Engineer: The target is a hemerythrin-like domain-containing protein from Eubacteriales: MIQWEKQYELGIKSIDDQHRRLIEITSDLSVLLTEAAYGEDIYDRMVEIIQALTNYTVYHFKFEEELFEKLNFEFKEKHILEHNNLIAEIEKLDLRAVDEDQITYGKKILKFLITWVFKHISGSDVLYRDLFIENGIA

The starting design is a 78-residue minibinder: QFNPFNLLLALMKELLPVYLADEDVDEDELEEFMEEFEEIFEEIERRFKDDDDPEEIEEFFEEAEEMFDDFVEAKKAQ

Predicted structure:
């Protein structure tokens, strides 16, 4: 499980708490995959984690998008498109239809999620940081 | 201060044990691999001084991802 540090934070408590929660849910998948015994059926546990991640991601995106509208964020349309693309990718996941074993498929999902989370925070969310801080978003 | 390089390191350290763990790698070996990975990651990081330039962050990510894949492949070949 990841140990949260201040250097992962943009400086907006609400956003930083939500990023922490997203990363903690992603880390639950890492723990599941690391601890699974060879041949163990982890399908139901993976579905639960992916559902928890999906639900929280939708919440986080809605939180951001409402603020984009209120504050007229310059890049809101591009950011919303990135949000919709991720949700569409997550909705395409079919854990029972994959020919690969569950561990191998889970590893690919985890790498995808880590890549996405990093790029979202470091490349996209940083663009609204100054706007949100200037407008007192806590 | 936000540091995307350290964020990526933390995320890759979540991913690495999943890729390196098998029934022939014990806890001491995994810990040694994690320390070695971190040293190599830090060598890459030292070449990137501007942690708020989007192009440098993207280039850093690409190099770190390639190193991650190469590191995993090298350890599996051992």
């Amino acid at each position: 499980m990841i140990q949260w540090e201040k250097q992962y934070e943009l400086g907006i408590k609400s956003i930083d708490d939500q990023h922490r929660r997203l990363i903690e849910i992603t880390s639950d998948l890492s723990v599941l995959l690391t601890e699974a015994a060879y041949g163990e059926d982890i399908y139901d546990r993976m579905v639960e984690i992916i559902q928890a991640l999906t639900n929280y991601t939708v919440y986080h995106f809605k939180f951001e998008e409402e603020l984009f509208e209120k504050l007229n964020f310059e890049f809101k349309e591009k950011h919303i498109l990135e949000h919709n693309n991720l949700i569409a990718e997550i909705e395409k996941l079919d854990l029972r239809a994959v020919d690969e074993d569950q561990i191998t498929y889970g590893k690919k999902i985890l790498k995808f999620l880590i890549t996405w989370v990093f790029k979202h925070i470091s490349g996209s969310d940083v663009l609204y940081r100054d706007l949100f801080i200037e407008n007192g978003i806590a | 201060q936000f540091n995307p390089f350290n964020l990526l390191l933390a995320l890759m350290k979540e991913l690495l044990p999943v890729y390196l763990a098998d029934e022939d790698v014990d806890e001491d070996e995994l810990e040694e691999f994690m320390e070695e990975f971190e040293e190599i990651f830090e060598e890459i990081e030292r070449r990137f001084k501007d942690d708020d330039d989007p192009e440098e962050i993207e280039e850093f990510f690409e190099e770190a991802e390639e190193m991650f894949d190469d590191f995993v492949e090298a350890k599996k070949a051992q």

Where do they meet?

Analyst: Binder helix 1 lies along a mostly helical site that includes target Tyr8, Ile23, Leu110, Ile114 and Phe118, while helix 3 reaches target Lys111, Phe118 and Lys119. All structures and outcomes here are computed, with no experimental check. Each mutant is compared with the reference, the best design so far.

Engineer: What do N3H, L7F and E14Q do?

Analyst: Binder Asn3 pairs backbones with target Gln7, Leu7 touches target Tyr8, Phe118 and Ile121, and Glu14 hydrogen-bonds to target Ile2, Ser27 and Ser30. The mutant ranks far lower. The bonds to Gln7 and both serines disappear, and although Phe7 adds target Ile23, its bulk may unseat the helix.

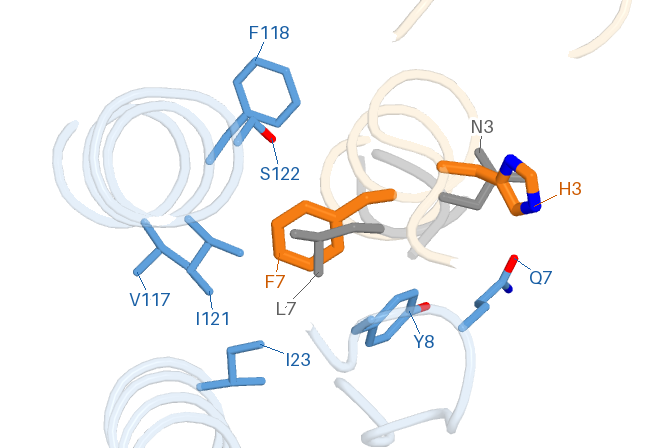
L7F and N3H near target Gln7, Tyr8 and Phe118, with old side chains gray, new ones orange and target residues blue. Throughout, dashed lines are the polar contacts of just the one model drawn; the text counts only contacts that most of the models share.

Engineer: And F2S, L11I and Y19F?

Analyst: Binder Phe2 nestles among target Tyr8, Glu9, Leu10, Ile121, Ser122 and Val126. Leu11 meets target Ile23, Ile114 and Phe118, and Tyr19 hydrogen-bonds to target Lys107. Predicted binding is greatly impaired. Ser2 only grazes target Gln7, Ile11 misses Ile23, and Phe19 loses the hydrogen bond. Emptying the pocket around position 2 probably contributes.

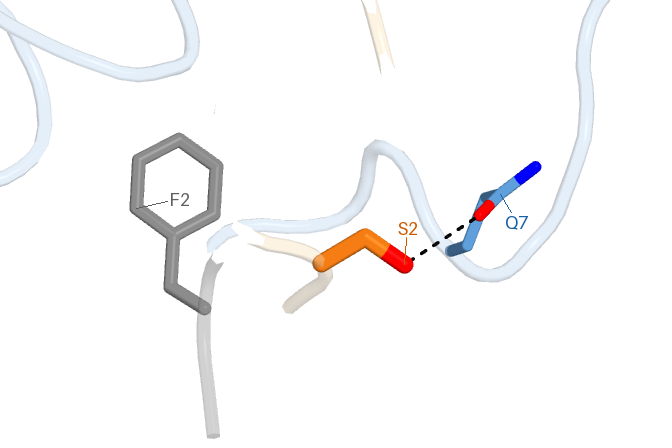
F2S near target Gln7, with the old binder overlaid on the new pose.

Engineer: What about L7Q, E14G, Y19F and E58K?

Analyst: Besides the contacts described for binder Leu7, Glu14 and Tyr19, Glu58 forms a salt bridge with target Lys119. This ranks far below the reference. Binder Gln7 hydrogen-bonds to target Gln7 and Ser122, but Gly14 makes little contact and the bridge breaks. Lost packing and facing positive charges are plausible costs.

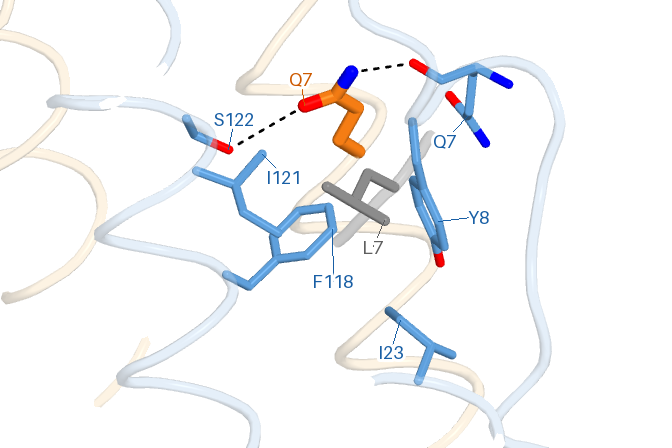
L7Q among target Gln7, Tyr8, Phe118 and Ser122.

Engineer: How do A10M, Y19H, E45A and E65M fare?

Analyst: Binder Ala10 touches target Ile2 and Tyr8, Tyr19 bonds to target Lys107, Glu45 has no lasting contact, and Glu65 skims target Lys111 and Thr115. The mutant ranks higher and becomes the reference, carrying all four substitutions forward. Met10 extends to target Ile23, Met65 rests against Lys111, and His19 touches Lys107 without the bond. Added nonpolar packing may explain the gain, though no substitution is isolated.

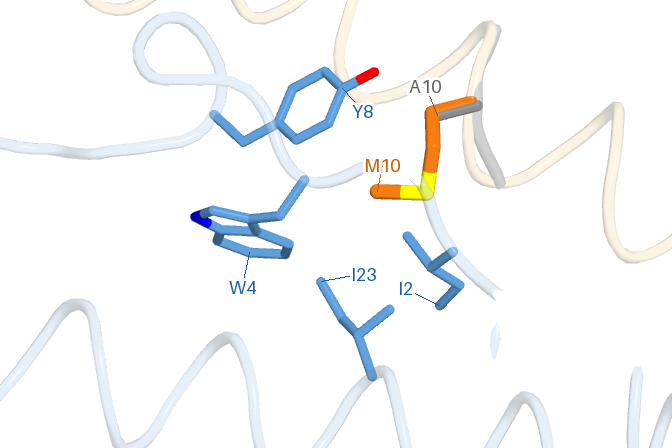
A10M beside target Ile2, Trp4, Tyr8 and Ile23.

Engineer: What happens with L7F, L8V, E14S and M65R?

Analyst: Binder Leu7 and Leu8 share target Phe118, Glu14 bonds to target Ser27, and Met65 meets target Lys111. The ranking drops steeply. No reliable arrangement emerges, so new contacts cannot explain it. Reshaped packing around Phe118 and an arginine near Lys111 are only suspects.

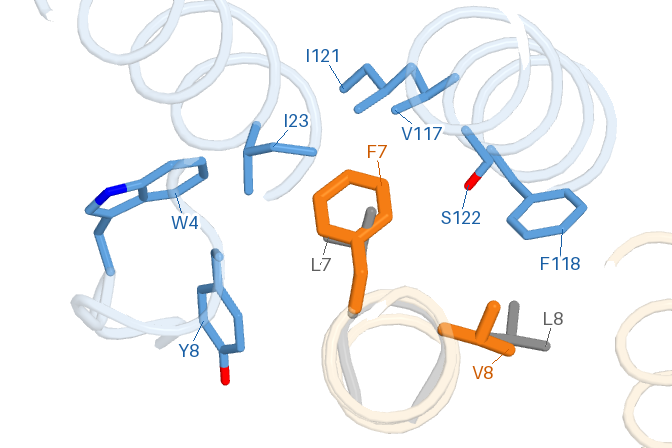
L7F and L8V near target Tyr8, Phe118 and Ile121.

Engineer: And N3M, L7R and E14Q?

Analyst: Binder Asn3 and Glu14 hydrogen-bond to target Gln7 and Ser27, while Leu7 covers target Tyr8, Phe118 and Ile121. These substitutions are predicted to impair binding severely. The binder shifts, with Met3 losing contact, Arg7 bonding to the target backbone and Gln14 landing on Phe118. A charge in the nonpolar patch may force the rearrangement.

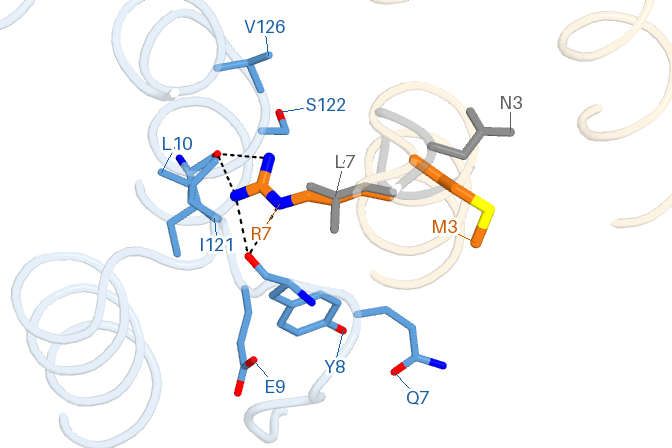
L7R and N3M near target Gln7, Tyr8 and Ile121, with the old binder overlaid on the new pose.

Engineer: What of N6A, D26S and F48Y?

Analyst: Binder Asn6 hydrogen-bonds to target Gln7, while loop residues Asp26 and Phe48 have no regular target partner. The ranking is essentially unchanged, so the reference stays. Ala6 still touches Gln7, and binder Asn3 gains a hydrogen bond to it, perhaps compensating.

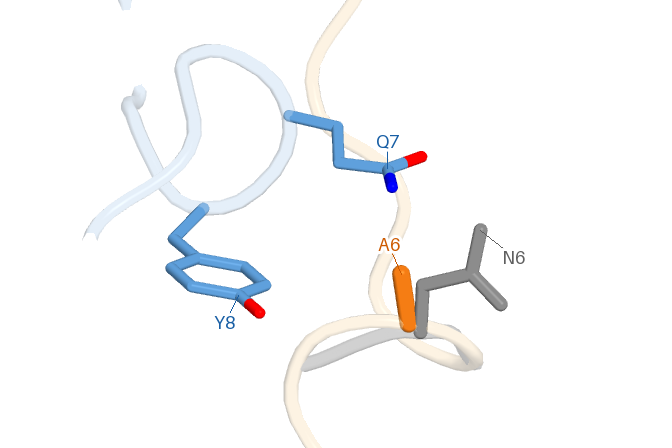
N6A beside target Gln7 and Tyr8.

Engineer: How about F2Y, E14L and I57F?

Analyst: Binder Phe2 fills its pocket, Glu14 bonds to target Ser27, and Ile57 touches target Phe118. This mutant ranks lower. Tyr2 loses target Ser122 and Val126, Leu14 lies against target Ile2, Ser27 and Ile114, and Phe57 keeps Phe118. The added hydroxyl may fit the pocket poorly.

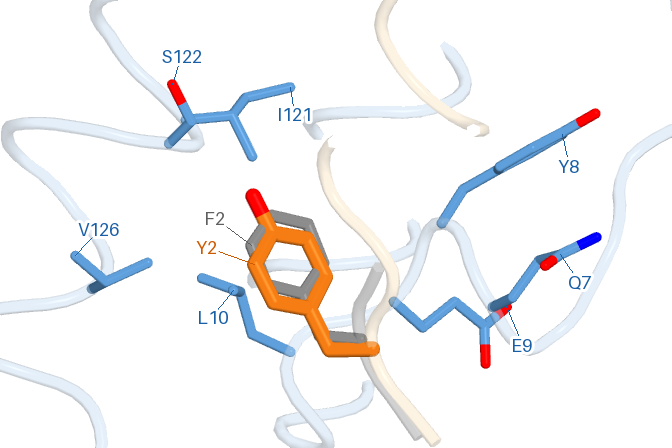
F2Y among target Tyr8, Leu10, Ile121 and Val126.

Engineer: And F2W, N6F and M65F?

Analyst: Binder Phe2 spans its pocket from target Tyr8 to Val126, Asn6 bonds to target Gln7, and Met65 touches target Lys111. The result ranks much lower. Trp2 loses target Glu9, Ile121 and Ser122, although Phe6 adds target Trp4 and Phe65 retains Lys111. The double ring at position 2 may be too large to settle in.

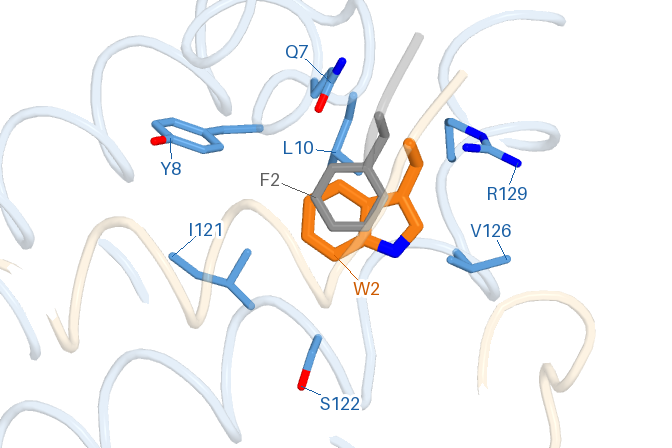
F2W near target Tyr8, Leu10 and Val126.

Engineer: What do M10W, L15S and D22G do?

Analyst: Binder Met10 contacts target Ile2, Tyr8 and Ile23, Leu15 contacts target Leu110 and Lys111, and Asp22 forms a salt bridge with target Lys107. Predicted binding suffers greatly. Trp10 keeps only Ile2, Ser15 only Leu110, and the bridge is gone, so helix 1 probably loses support at several points.

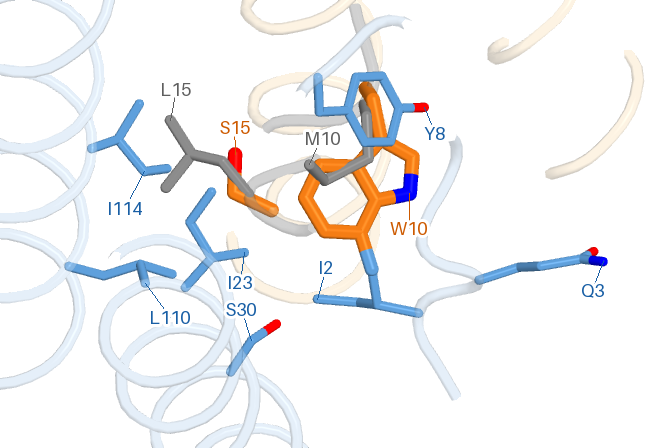
M10W and L15S near target Ile2, Ile23 and Leu110.

Engineer: What about L7M, E14F, F61W and D69T?

Analyst: Binder Leu7 and Phe61 both touch target Phe118, Glu14 bonds to target Ser27, and Asp69 pairs with the charge of target Lys111. The mutant falls far below the reference. Met7 and Trp61 keep their partners, and Phe14 spreads onto target Ile23 and Thr26, but Thr69 loses the salt bridge. That loss or crowding by the larger rings could be responsible.

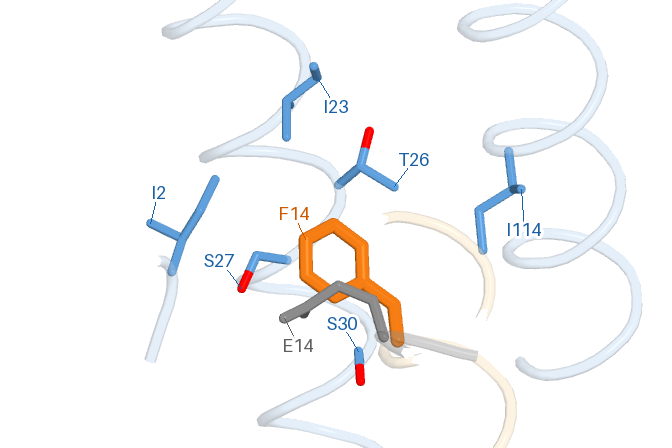
E14F beside target Ile23, Thr26, Ser27 and Ser30.

Engineer: And L11V, L15D and P17Y?

Analyst: Binder Leu11 touches target Ile23, Ile114 and Phe118, Leu15 meets target Leu110 and Lys111, and Pro17 brushes target Thr34. This ranks far lower. Val11 falls short of Phe118, Asp15 touches only Ile114, and Tyr17 finds no stable partner. A shorter side chain and a carboxylate likely suit this greasy surface poorly.

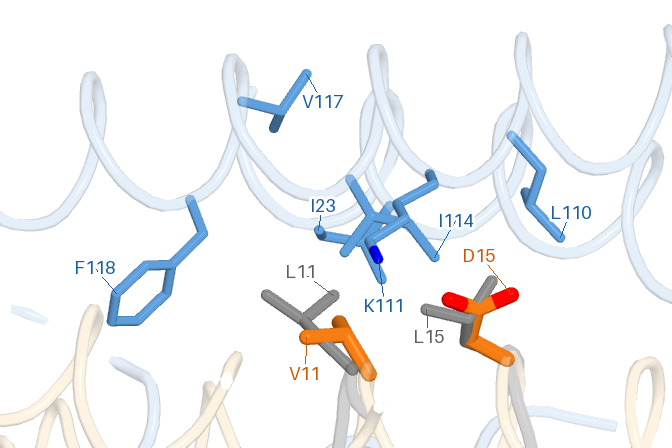
L11V and L15D facing target Leu110, Ile114 and Phe118.

Engineer: How do P4G, L11M and L15K fare?

Analyst: Binder Pro4 and Leu11 lean on target Phe118, and Leu15 on target Leu110 and Lys111. Binding is predicted to be much weaker. The binder's placement is too uncertain to read contacts from. Glycine might loosen the start of the helix, and Lys15 might repel Lys111.

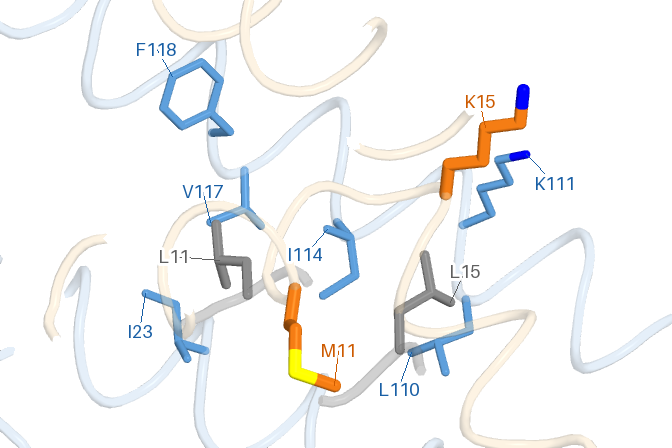
L11M and L15K near target Lys111, Ile114 and Phe118, with the mutant overlaid on the reference pose.

Engineer: What happens with F2V, L7Y and E14P?

Analyst: Binder Phe2 and Leu7 share target Tyr8 and Ile121, and Glu14 bonds to target Ser27 and Ser30. The ranking falls sharply. Tyr7 gains target Trp4 and Ile23, but Val2 retains only target Leu10, and Pro14 only target Ile2. An underfilled pocket and a proline that disturbs the helix are likely liabilities.

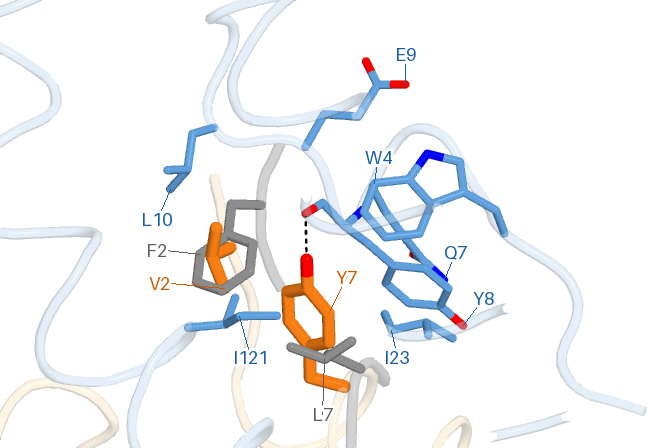
F2V and L7Y near target Trp4, Tyr8, Leu10 and Ile121.

Engineer: And N6D, M10P, L15M and H19Y?

Analyst: Binder Asn6 bonds to target Gln7, Met10 touches target Ile2, Tyr8 and Ile23, Leu15 touches target Leu110 and Lys111, and His19 meets target Lys107. The mutant ranks lower. Asp6 loses the bond and Pro10 keeps only Tyr8. These losses may outweigh Met15 reaching target Ile114 and Tyr19 bonding to the backbone of Lys107.

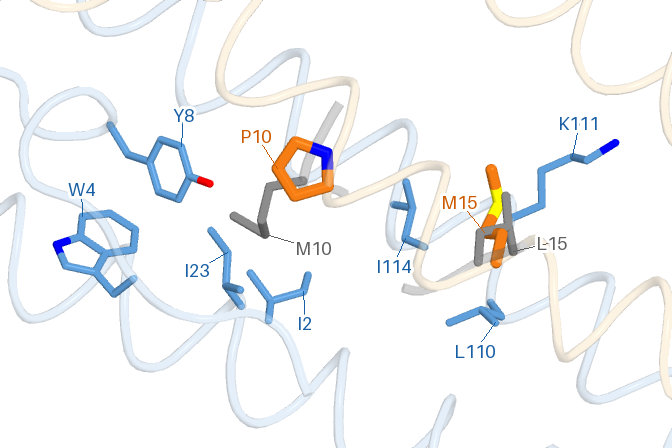
M10P and L15M near target Tyr8, Leu110 and Ile114.

Engineer: What about E14L, P17E and A21V?

Analyst: Binder Glu14 touches target Ile2 and bonds to target Ser27 and Ser30, Pro17 grazes target Thr34, and Ala21 has no consistent contact. Together these substitutions are predicted to improve binding, and all three enter the reference. Leu14 rests on Ser27 and keeps the backbone bond to Ser30, Glu17 remains peripheral, and Val21 reaches target Thr34 and Tyr38. Binder Leu11 and Leu15 also gain target Val117 and Ile114, respectively. The longer interface may help, but credit is uncertain, and E14L also appears in a lower-ranked mutant.

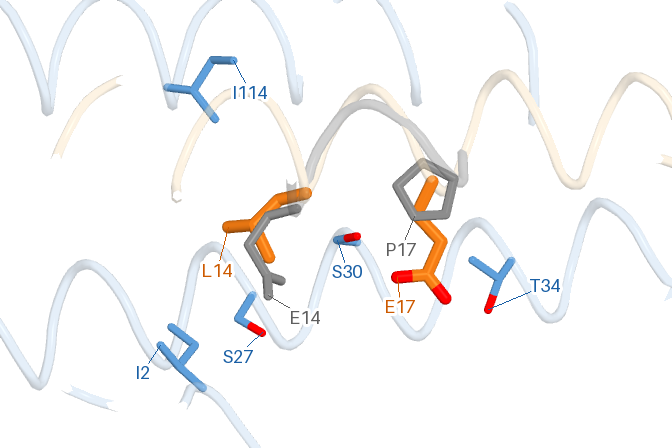
E14L and P17E near target Ser27, Ser30 and Thr34.

Engineer: What do N6A, D26S and I57V do?

Analyst: Binder Asn6 bonds to target Gln7, Asp26 lacks a regular partner, and Ile57 touches target Phe118. The mutant ranks about level with the reference, which stays. Ala6 and Val57 still reach the same partners, suggesting that smaller side chains suffice there.

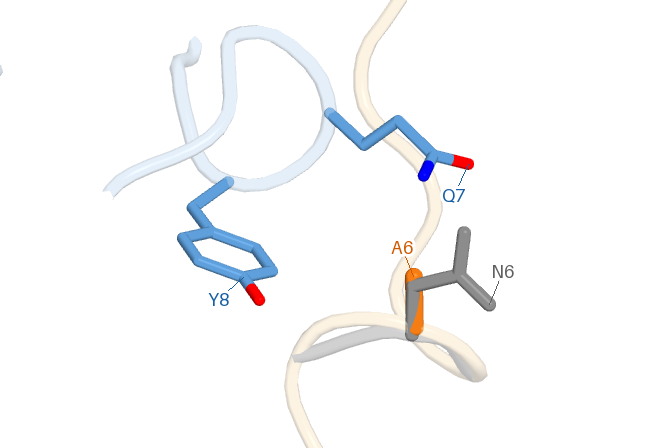
N6A next to target Gln7 and Tyr8.

Engineer: And L8A, L15F and V21I?

Analyst: Binder Leu8 touches target Phe118, Leu15 touches target Leu110, Lys111 and Ile114, and Val21 touches target Thr34 and Tyr38. Predicted binding is impaired. Those contacts persist and Phe15 adds target Lys107, while binder Phe61 loses target Lys119. The contacts offer no clear explanation.

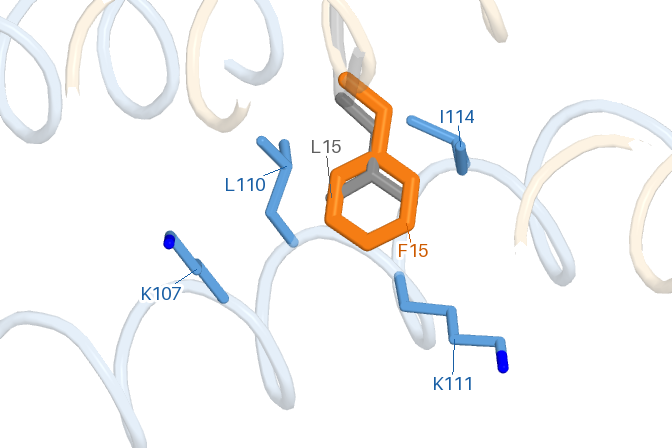
L15F among target Lys107, Leu110, Lys111 and Ile114.

Engineer: Which design ranks highest overall?

Analyst: It carries A10M, E14L, P17E, Y19H, A21V, E45A and E65M, ranks above the start, and has a confidently predicted interface: QFNPFNLLLMLMKLLLEVHLVDEDVDEDELEEFMEEFEEIFEEIARRFKDDDDPEEIEEFFEEAMEMFDDFVEAKKAQ

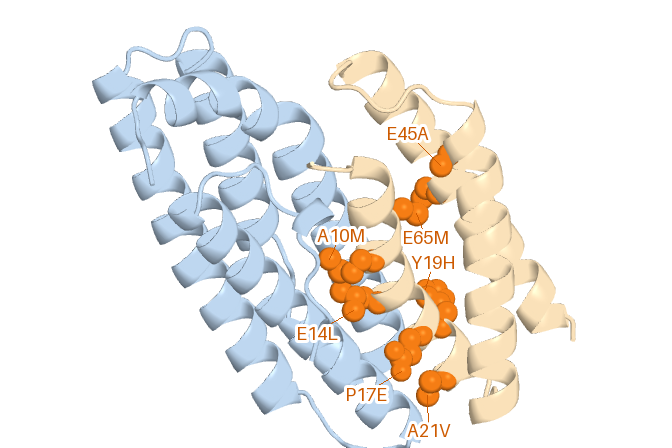
The final complex, with the target pale blue, the binder pale orange and side chains that differ from the start as orange spheres.

Engineer: So what does this target want from a binder?

Analyst: The predictions favor a closely fitted nonpolar face. Binder Phe2 fills the pocket between target Tyr8, Leu10, Ile121 and Val126, while binder Leu7, Leu11 and Leu15 follow the strip from target Ile121 past Phe118 and Ile114 to Leu110. Every mutant altering one of those four ranks lower, though always alongside other substitutions.

The favored combinations add moderately sized nonpolar side chains: binder Met10 toward target Ile23, Leu14 against target Ser27, Val21 on target Thr34 and Tyr38, and Met65 along target Lys111. They retain the backbone bond from binder Asn3 to target Gln7, and acidic binder residues at 22, 58 and 69 opposite target Lys107, Lys119 and Lys111. Binder positions 6, 26, 48 and 57 appear to tolerate modest changes.

The predictions argue against shrinking or enlarging binder Phe2, placing polar groups or bulky rings at its three central leucines, putting proline at positions 10 or 14, and giving up the salt bridges.